# Reading an Antibody Interface, One Mutation at a Time

Target sequence: MPLTGTGGIGLPNDRRRAIGFWMTNKTRPIEPVRVFVTYEALWQLDPTHPQDVPAAIGIFDANRTKIEAAASKKFDAEGHDEGTYDGRSILIVRSQDIP

Starting binder, heavy then light variable domain: VH: EVQLVESGGGLVQPGGSLRLSCAASGFTISSYWIHWVRQAPGKGLEWVARIDPGEGDIRYADSVKGRFTISADTSKNTAYLQMNSLRAEDTAVYYCARGIDDFRDLGNFFGYWGQGTLVTVSS VL: DIQMTQSPSSLSASVGDRVTITCRASQDIRINKKNVLAWYQQKPGKAPKLLIYWADTLQSGVPSRFSGSGSGTDFTLTISSLQPEDFATYYCQQGYYGPLTFGQGTKVEIK

Backbone model:
Amino acid sequence: MPLTGTGGIGLPNDRRRAIGFWMTNKTRPIEPVRVFVTYEALWQLDPTHPQDVPAAIGIFDANRTKIEAAASKKFDAEGHDEGTYDGRSILIVRSQDIP
Amino acid sequence: EVQLVESGGGLVQPGGSLRLSCAASGFTISSYWIHWVRQAPGKGLEWVARIDPGEGDIRYADSVKGRFTISADTSKNTAYLQMNSLRAEDTAVYYCARGIDDFRDLGNFFGYWGQGTLVTVSS
Amino acid sequence: DIQMTQSPSSLSASVGDRVTITCRASQDIRINKKNVLAWYQQKPGKAPKLLIYWADTLQSGVPSRFSGSGSGTDFTLTISSLQPEDFATYYCQQGYYGPLTFGQGTKVEIK
């Protein structure tokens, strides 16, 4: 099942070196998945910015639709990654996952 | 009902150590960001540290980094602040605080606060 | 660190007055076009109380005479008709990234 965006805030997570945000599948019941798009993936999307976390936040905001589409495609093809966040499934989006 | 109760404050000499506790009830701390915020007598609020107990993601203010350690014991539903190498400027009331209802989106907005515990660092 | 500067540091006002407090961030504090800014009220001897989050969203249970506005770096807390229970110190706080920081506070005294 493809993931859809929730419009929720994307928060930096320095332990994971990623911006985390929620997406949901369209199942019944609706199940959230915590998506982590890596800082490295974000910096590669716009290499004209410094490689710091404020830049990653701005790049995420500017490219959110593209990142969500990549996450949905990855989830549909591969399912969730191992591990949990707040008891929920996770999905890690790396630079190779974003066309 | 959501409650946070701080304990462990007291009088300590410079260079000493104290461990503060933040006992939580009415919610499970592993699902929320827990913060420490302090206020020196007659002064403003200063954020000190945050932990996401479920993720182990931790952040510190520069003023305490290397001297303070935030931790959590989810089995006791309690967060801690280990304060080492204490200085006079660490004298403050220490509050623990939690985000509103959705720690993921609203975790940096302090909707719930404890009553505070006083730490006095004096020779 | 993001510096948060409040103005004024203190003010005196009468019951019924409109009160305005400003807060300026040293940089833009938006994430996903949302202003990560809160306002708190603190009375002597008590913990702070959240009034407003996301710059303009009123916390449950807070009287409607409180409102917030602004975006990016410049923010305002307004009390439309000051009441006796509103004398307190007010703080803004950013939650953007890195260390969270508060403004220095604005003390509101009722004359």

## The site and the rules

The target is a DUF1488 domain-containing protein from an Alphaproteobacteria bacterium. The binder is an antibody Fv. Prefixes H: and L: mark its heavy and light chains, residues without a prefix belong to the target, and numbering runs sequentially along each chain.

The structures are modelled, and each effect on binding is read from a computed interface score, not from a laboratory measurement.

The site mixes two kinds of surface. Ile9, Leu11, Pro12, Val53, Pro54 and Ile57 are greasy. Around them lie the acids Asp14, Asp61 and Asp86, the bases Arg15, Arg16, Arg34 and Arg64, and the aromatic residues Trp22 and Tyr85.

Each step changes the best design so far, and a mutation is carried forward only if the result ranks better. The starting model gives no trustworthy placement of the binder, so the first contacts are unknown.

## CDR-L1 position 32 and CDR-H2 position 59

Problem: Step 1 is H:R59K + L:N32M. H:Arg59 is in CDR-H2 and L:Asn32 in CDR-L1, with no reliable contacts for either. One mutation keeps a positive charge; the other swaps a polar amide for a greasy chain. What happens?

Solution: The pair ranks worse, and the starting design stays. The new model is no more trustworthy, so the contacts explain nothing, and the two mutations cannot be separated.

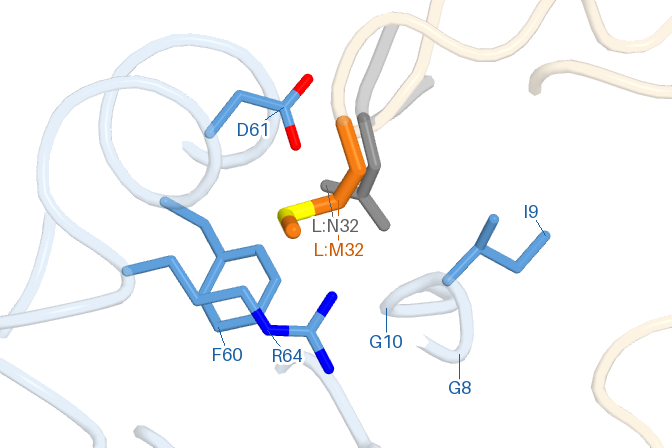
Close-up of L:N32M near Ile9, Asp61 and Arg64, with the old side chain gray, the new one orange and the target's residues blue. Only one of the repeated predictions is pictured each time, with dashes for its possible hydrogen bonds; a bond that most other predictions lack is treated as absent in the text.

Problem: Step 2 is L:N32W alone, again from the starting design. A small polar side chain becomes a large aromatic one, and the old contacts are still unknown. Does size help here?

Solution: Predicted binding is weaker, so L:Asn32 remains. No dependable contacts appear. The bulk of tryptophan may be unwelcome, but the model cannot show why.

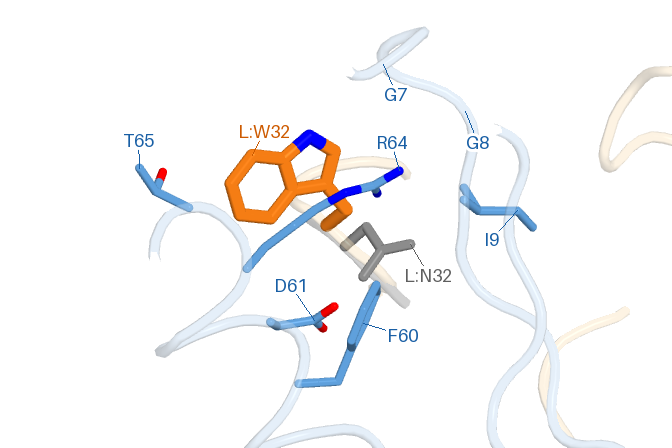
Close-up of L:N32W with Ile9, Phe60, Asp61 and Arg64 among the target residues drawn.

## CDR-H1, CDR-H2 and their neighbors

Problem: Step 3 is H:W33F, in CDR-H1. Tryptophan and phenylalanine are both aromatic, but phenylalanine is smaller. The old residue's contacts cannot be read. What does the trimmed ring do?

Solution: The design is predicted to bind much more tightly and becomes the best so far. The model now settles into a confident arrangement, with H:Phe33 resting against Leu11. Perhaps the smaller ring suits this greasy spot better.

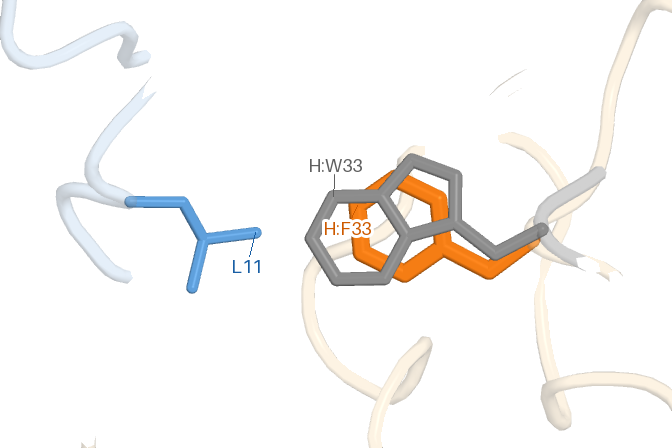
Close-up of H:W33F beside Leu11.

Problem: Step 4 is H:E55Y + L:N32Y. In CDR-H2, H:Glu55 hydrogen-bonds to Asn13, forms a salt bridge with Arg16, lies against Arg16 and Tyr85, and makes a backbone hydrogen bond to Arg15. L:Asn32 hydrogen-bonds to Asp61, Arg64 and the backbone of Gly10, and its own backbone bonds to Asp61. Can tyrosine serve in both places?

Solution: Predicted affinity decreases sharply, and the double mutant is dropped. The confident arrangement is lost, so no new contacts can be trusted. Uncharged tyrosine cannot replace glutamate's salt bridge, which may contribute, but the two mutations share the blame.

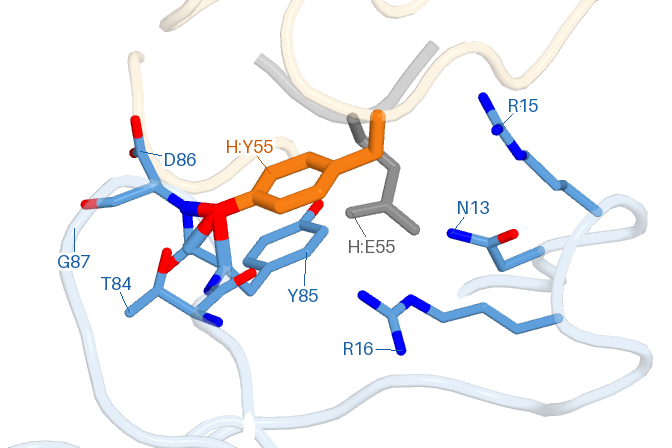
Close-up of H:E55Y with Asn13, Arg15, Arg16 and Tyr85 among the target residues drawn.

Problem: Step 5 is H:S31T, in CDR-H1. H:Ser31 hydrogen-bonds to Asp86. Threonine keeps the hydroxyl and adds a methyl group. Is the exchange neutral?

Solution: It ranks worse, so serine stays. H:Thr31 still lies against Asp86 but no longer hydrogen-bonds to it, and H:Arg104 loses its packing on the same residue. The missing hydrogen bond is a plausible cause.

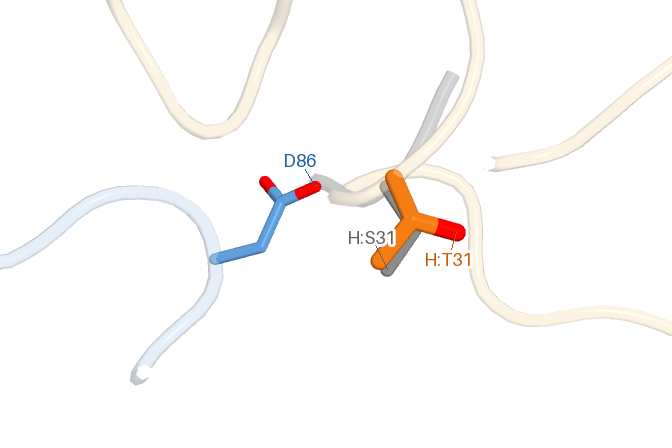
Close-up of H:S31T beside Asp86.

## CDR-L1 position 36 and the CDR-H3 loop

Problem: Step 6 is L:V36M, in CDR-L1. L:Val36 only grazes Ile9. Does a longer, flexible greasy chain make more of the position?

Solution: The mutant is predicted to bind better and becomes the best design so far. Yet L:Met36 has no steady contact with the target. Instead, L:Lys34 now lies against Ile9. The benefit may therefore be indirect, through the shape of the loop.

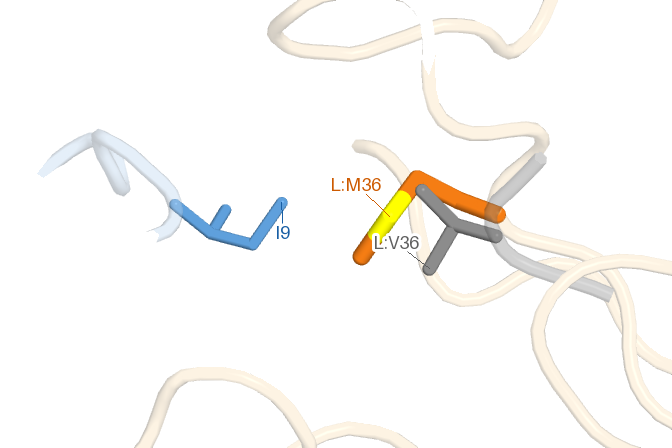
Close-up of L:V36M near Ile9.

Problem: Step 7 is H:D102E, in CDR-H3. H:Asp102 sits at the margin, just brushing Asp86. Glutamate has the same charge and a slightly longer chain. Does the extra reach matter?

Solution: Predicted affinity is essentially unchanged, so H:Asp102 is kept. H:Glu102 brushes Asp86 just as lightly. The same charge at the same marginal position probably explains the flat result.

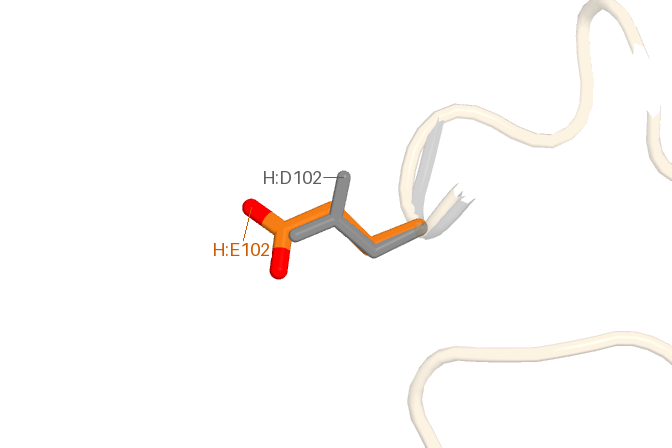
Close-up of H:D102E, where no target residue is close enough to be drawn.

Problem: Step 8 is H:R104Q + L:K34F. In CDR-H3, H:Arg104 hydrogen-bonds to Tyr85, lies against it, and forms a salt bridge with Asp86. L:Lys34 rests on Ile9. What follows when both positive charges go?

Solution: The pair is predicted to bind much worse and is rejected. H:Gln104 keeps the hydrogen bond to Tyr85 but loses the rest, while L:Phe34 stays on Ile9. H:Asp105 gains a salt bridge with Arg34, and L:Met36 reaches Ile9. Against that, H:Phe33 loses Leu11, and H:Asp52 and H:Glu55 lose hydrogen bonds to Tyr85 and Asn13. Neutral glutamine cannot form the salt bridge to Asp86, a likely part of the cost, though neither mutation is isolated.

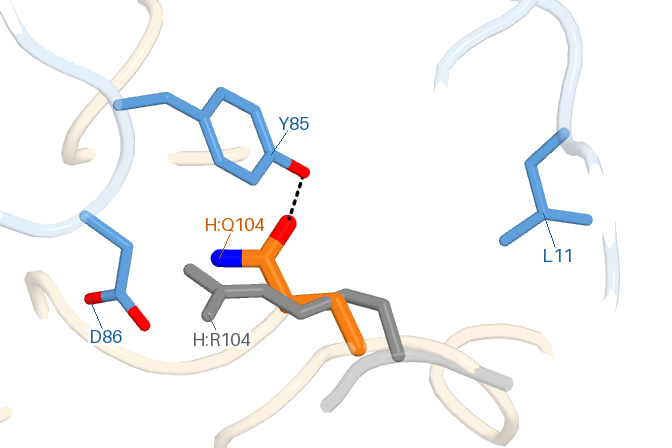
Close-up of H:R104Q with Leu11, Tyr85 and Asp86.

## CDR-L3 and the loops around it

Problem: Step 9 is L:Y97L, in CDR-L3. L:Tyr97 lies across Pro12, Asp14, Val53 and Pro54, and hydrogen-bonds to Asp14. Leucine is greasy too. Is that enough?

Solution: Predicted binding is weaker, and tyrosine stays. L:Leu97 touches only Pro12 and Pro54. H:Asp57 gains a hydrogen bond to the backbone of Asp14, but this does not rescue the ranking. Leucine has no hydroxyl with which to replace the lost hydrogen bond, which probably matters.

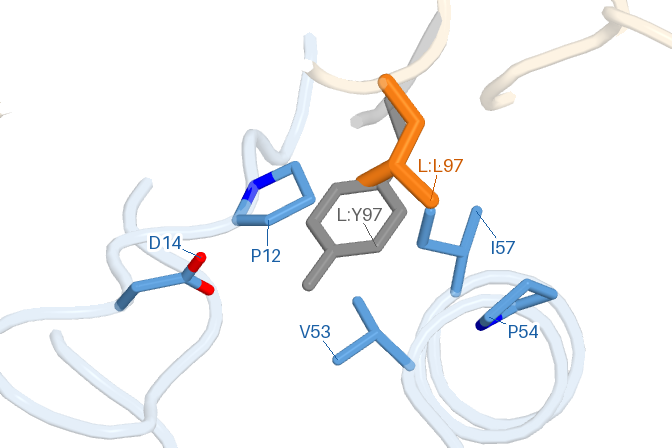
Close-up of L:Y97L with Pro12, Asp14, Val53, Pro54 and Ile57.

Problem: Step 10 is H:S31R + H:R104Y. H:Ser31 hydrogen-bonds to Asp86; H:Arg104 bonds to and lies against Tyr85, and pairs its charge with Asp86. In effect, the positive charge moves from CDR-H3 to CDR-H1. Is its location important?

Solution: The double mutant ranks far worse and is not carried forward. H:Arg31 does form a salt bridge with Asp86, but it also sits close to Arg88, another positive charge. H:Tyr104 keeps only its packing on Tyr85. Repulsion from Arg88 is one possible cost; the contacts cannot divide the loss between the two mutations.

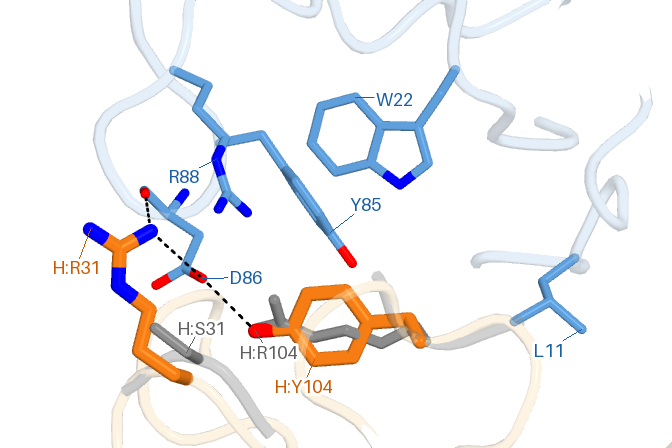
Close-up of H:S31R and H:R104Y with Tyr85, Asp86 and Arg88 among the target residues drawn.

Problem: Step 11 is H:D105I, in CDR-H3. H:Asp105 lies against Gly8 and Ile9, and its side chain hydrogen-bonds to the backbone of Ile9. With a greasy neighbor so close, would isoleucine fit?

Solution: Predicted affinity falls steeply, so aspartate remains. H:Ile105 still touches Ile9, but the contact with Gly8 and the hydrogen bond are gone. An isoleucine side chain cannot hydrogen-bond, which likely accounts for part of the loss.

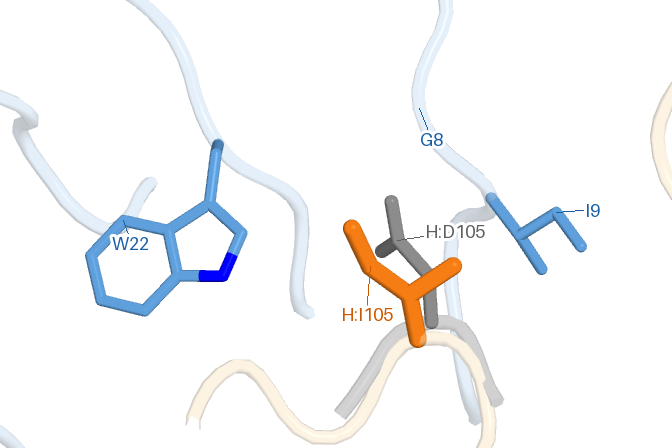
Close-up of H:D105I with Gly8, Ile9 and Trp22.

Problem: Step 12 is L:I31D, in CDR-L1. L:Ile31 nestles against Ile9 and Ile57. Can an acid take its place?

Solution: The mutant is predicted to bind far more weakly and is discarded. Its model no longer gives a reliable arrangement, so no new contacts can be listed. A charged side chain is probably a poor match for two isoleucines.

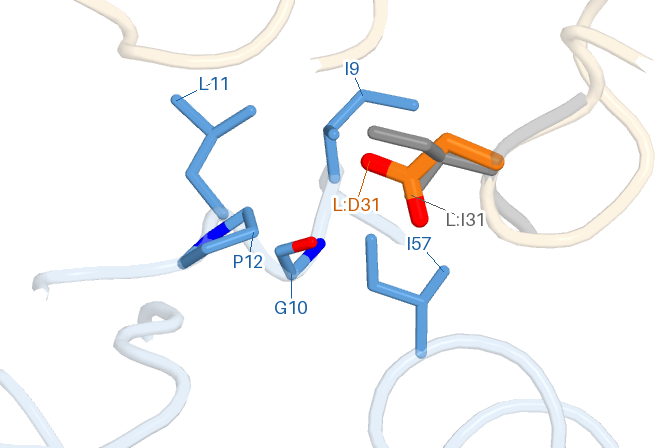
Close-up of L:I31D, laid onto the earlier design's pose, with Ile9, Leu11 and Ile57 among the target residues drawn.

Problem: Step 13 is H:S31G + L:Y96F. H:Ser31 hydrogen-bonds to Asp86, while L:Tyr96, in CDR-L3, rests on Pro54 and Ile57. One mutation removes a side chain; the other removes only a hydroxyl. What is the combined effect?

Solution: The pair ranks worse, and the best design so far is unchanged. H:Gly31 merely skims Asp86, and L:Phe96 keeps Ile57 but not Pro54. Glycine has no side chain to restore the hydrogen bond, a reasonable suspect, though the mutations are not tested apart.

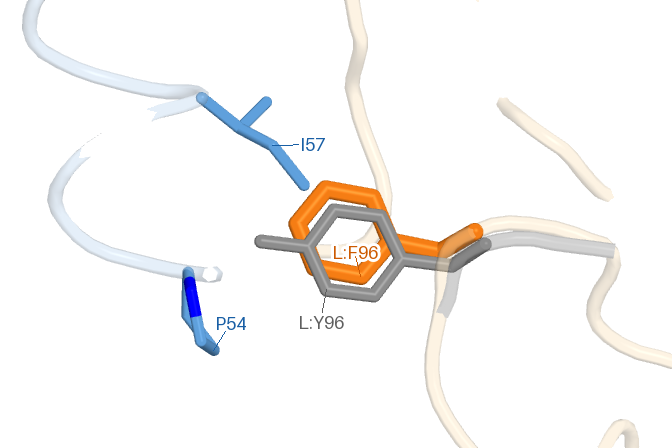
Close-up of L:Y96F with Pro54 and Ile57.

Problem: Step 14 is H:F33L + L:Y97V. H:Phe33 rests on Leu11. L:Tyr97 covers Pro12, Asp14, Val53 and Pro54, and hydrogen-bonds to Asp14. Both aromatic rings give way to smaller aliphatic chains. Does greasiness alone suffice?

Solution: Predicted binding is much weaker, and both aromatic residues stay. The binder's placement is no longer dependable, so new contacts cannot be read. Losing two aromatic surfaces at once may be the reason, but their shares are unknown.

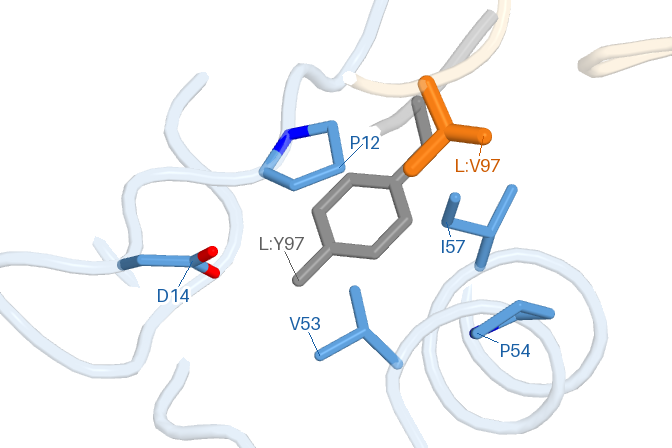
Close-up of L:Y97V, laid onto the earlier design's pose, with Pro12, Asp14, Val53, Pro54 and Ile57.

## CDR-H2 and CDR-L1 together

Problem: Step 15 is H:G56T, in CDR-H2. H:Gly56 comes only just within reach of Arg15. Does adding a polar side chain create a useful contact?

Solution: The ranking hardly moves, and glycine is retained. H:Thr56 has the same faint contact with Arg15, which fits the flat result.

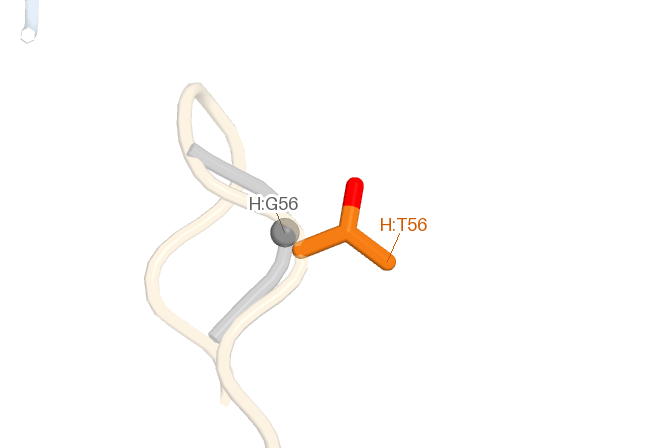
Close-up of H:G56T, where no target residue is close enough to be drawn.

Problem: Step 16 is H:E55D + L:N32S. H:Glu55 still has the contacts described in step 4. L:Asn32 now touches Ile9 and Phe60, and hydrogen-bonds to Arg64 and the backbone of Gly10. Both replacements are shorter but keep the acidic or polar character. What does shortening do?

Solution: The pair ranks better and becomes the best design so far. H:Asp55 keeps its bonds to Asn13 and Arg15 and its contact with Tyr85, and forms salt bridges with both Arg15 and Arg16. L:Ser32 touches Ile9, hydrogen-bonds to Asp61 and Arg64, and adds a backbone hydrogen bond to Asp61. H:Asp57 also gains a hydrogen bond to the backbone of Asp14. The additional salt bridge may help, but the credit belongs to the pair.

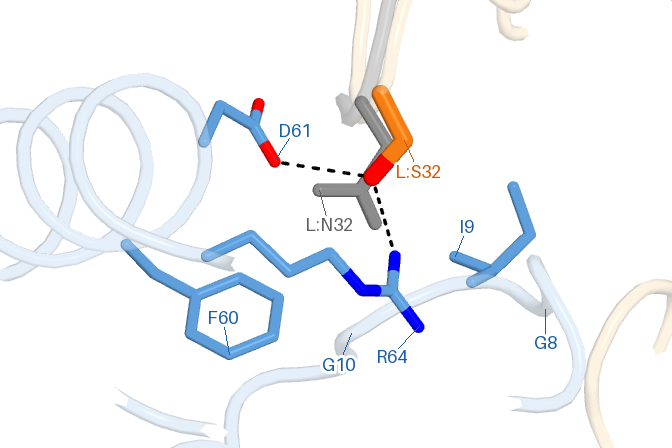
Close-up of L:N32S with Ile9, Gly10, Phe60, Asp61 and Arg64 among the target residues drawn.

## The complete interface

The last design is the overall best. It carries H:W33F, L:V36M, H:E55D and L:N32S, and is predicted to bind far more tightly than the start.

Final binder, heavy then light variable domain: VH: EVQLVESGGGLVQPGGSLRLSCAASGFTISSYFIHWVRQAPGKGLEWVARIDPGDGDIRYADSVKGRFTISADTSKNTAYLQMNSLRAEDTAVYYCARGIDDFRDLGNFFGYWGQGTLVTVSS VL: DIQMTQSPSSLSASVGDRVTITCRASQDIRISKKNMLAWYQQKPGKAPKLLIYWADTLQSGVPSRFSGSGSGTDFTLTISSLQPEDFATYYCQQGYYGPLTFGQGTKVEIK

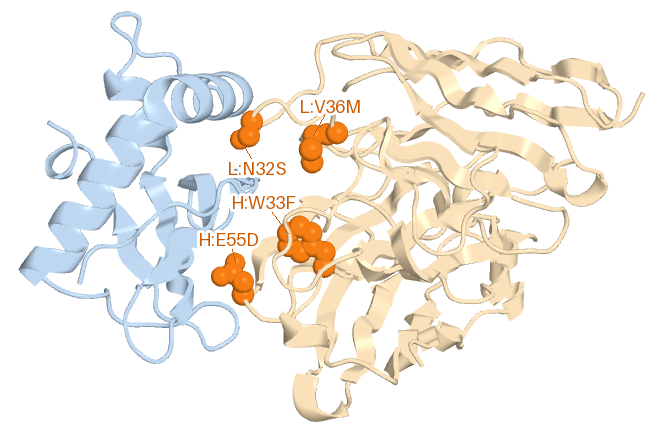
The whole final complex, with the target pale blue, the binder pale orange, and the side chains that differ from the start shown as orange spheres.

## What this target wants from a binder

The predictions favor greasy or aromatic side chains over the target's greasy patch. H:Phe33 suits Leu11 better than tryptophan does, and L:Ile31 belongs against Ile9 and Ile57, where an acid fares badly. L:Tyr97 should supply both an aromatic surface and a hydrogen bond to Asp14; leucine alone is worse. L:Met36 helps without a steady contact of its own.

Around that patch, polarity and charge need to match. An acid at H:55 faces Arg15 and Arg16, and H:Asp105 is strongly preferred over isoleucine beside Ile9. H:Arg104 pairs with Asp86, though both of its replacements were tested alongside other mutations. Serine at H:31 is the safest choice: threonine alone is worse, and glycine and arginine did poorly in pairs. At L:32, a small polar residue looks best; tryptophan alone is worse, while the evidence on methionine, tyrosine and serine comes from pairs.

H:102 and H:56 seem tolerant of the single change tried at each. The mutations to avoid are those that put charge against the isoleucines, strip hydrogen bonds from Asp14, Asp86 or the backbone of Ile9, or bring a positive charge close to Arg88.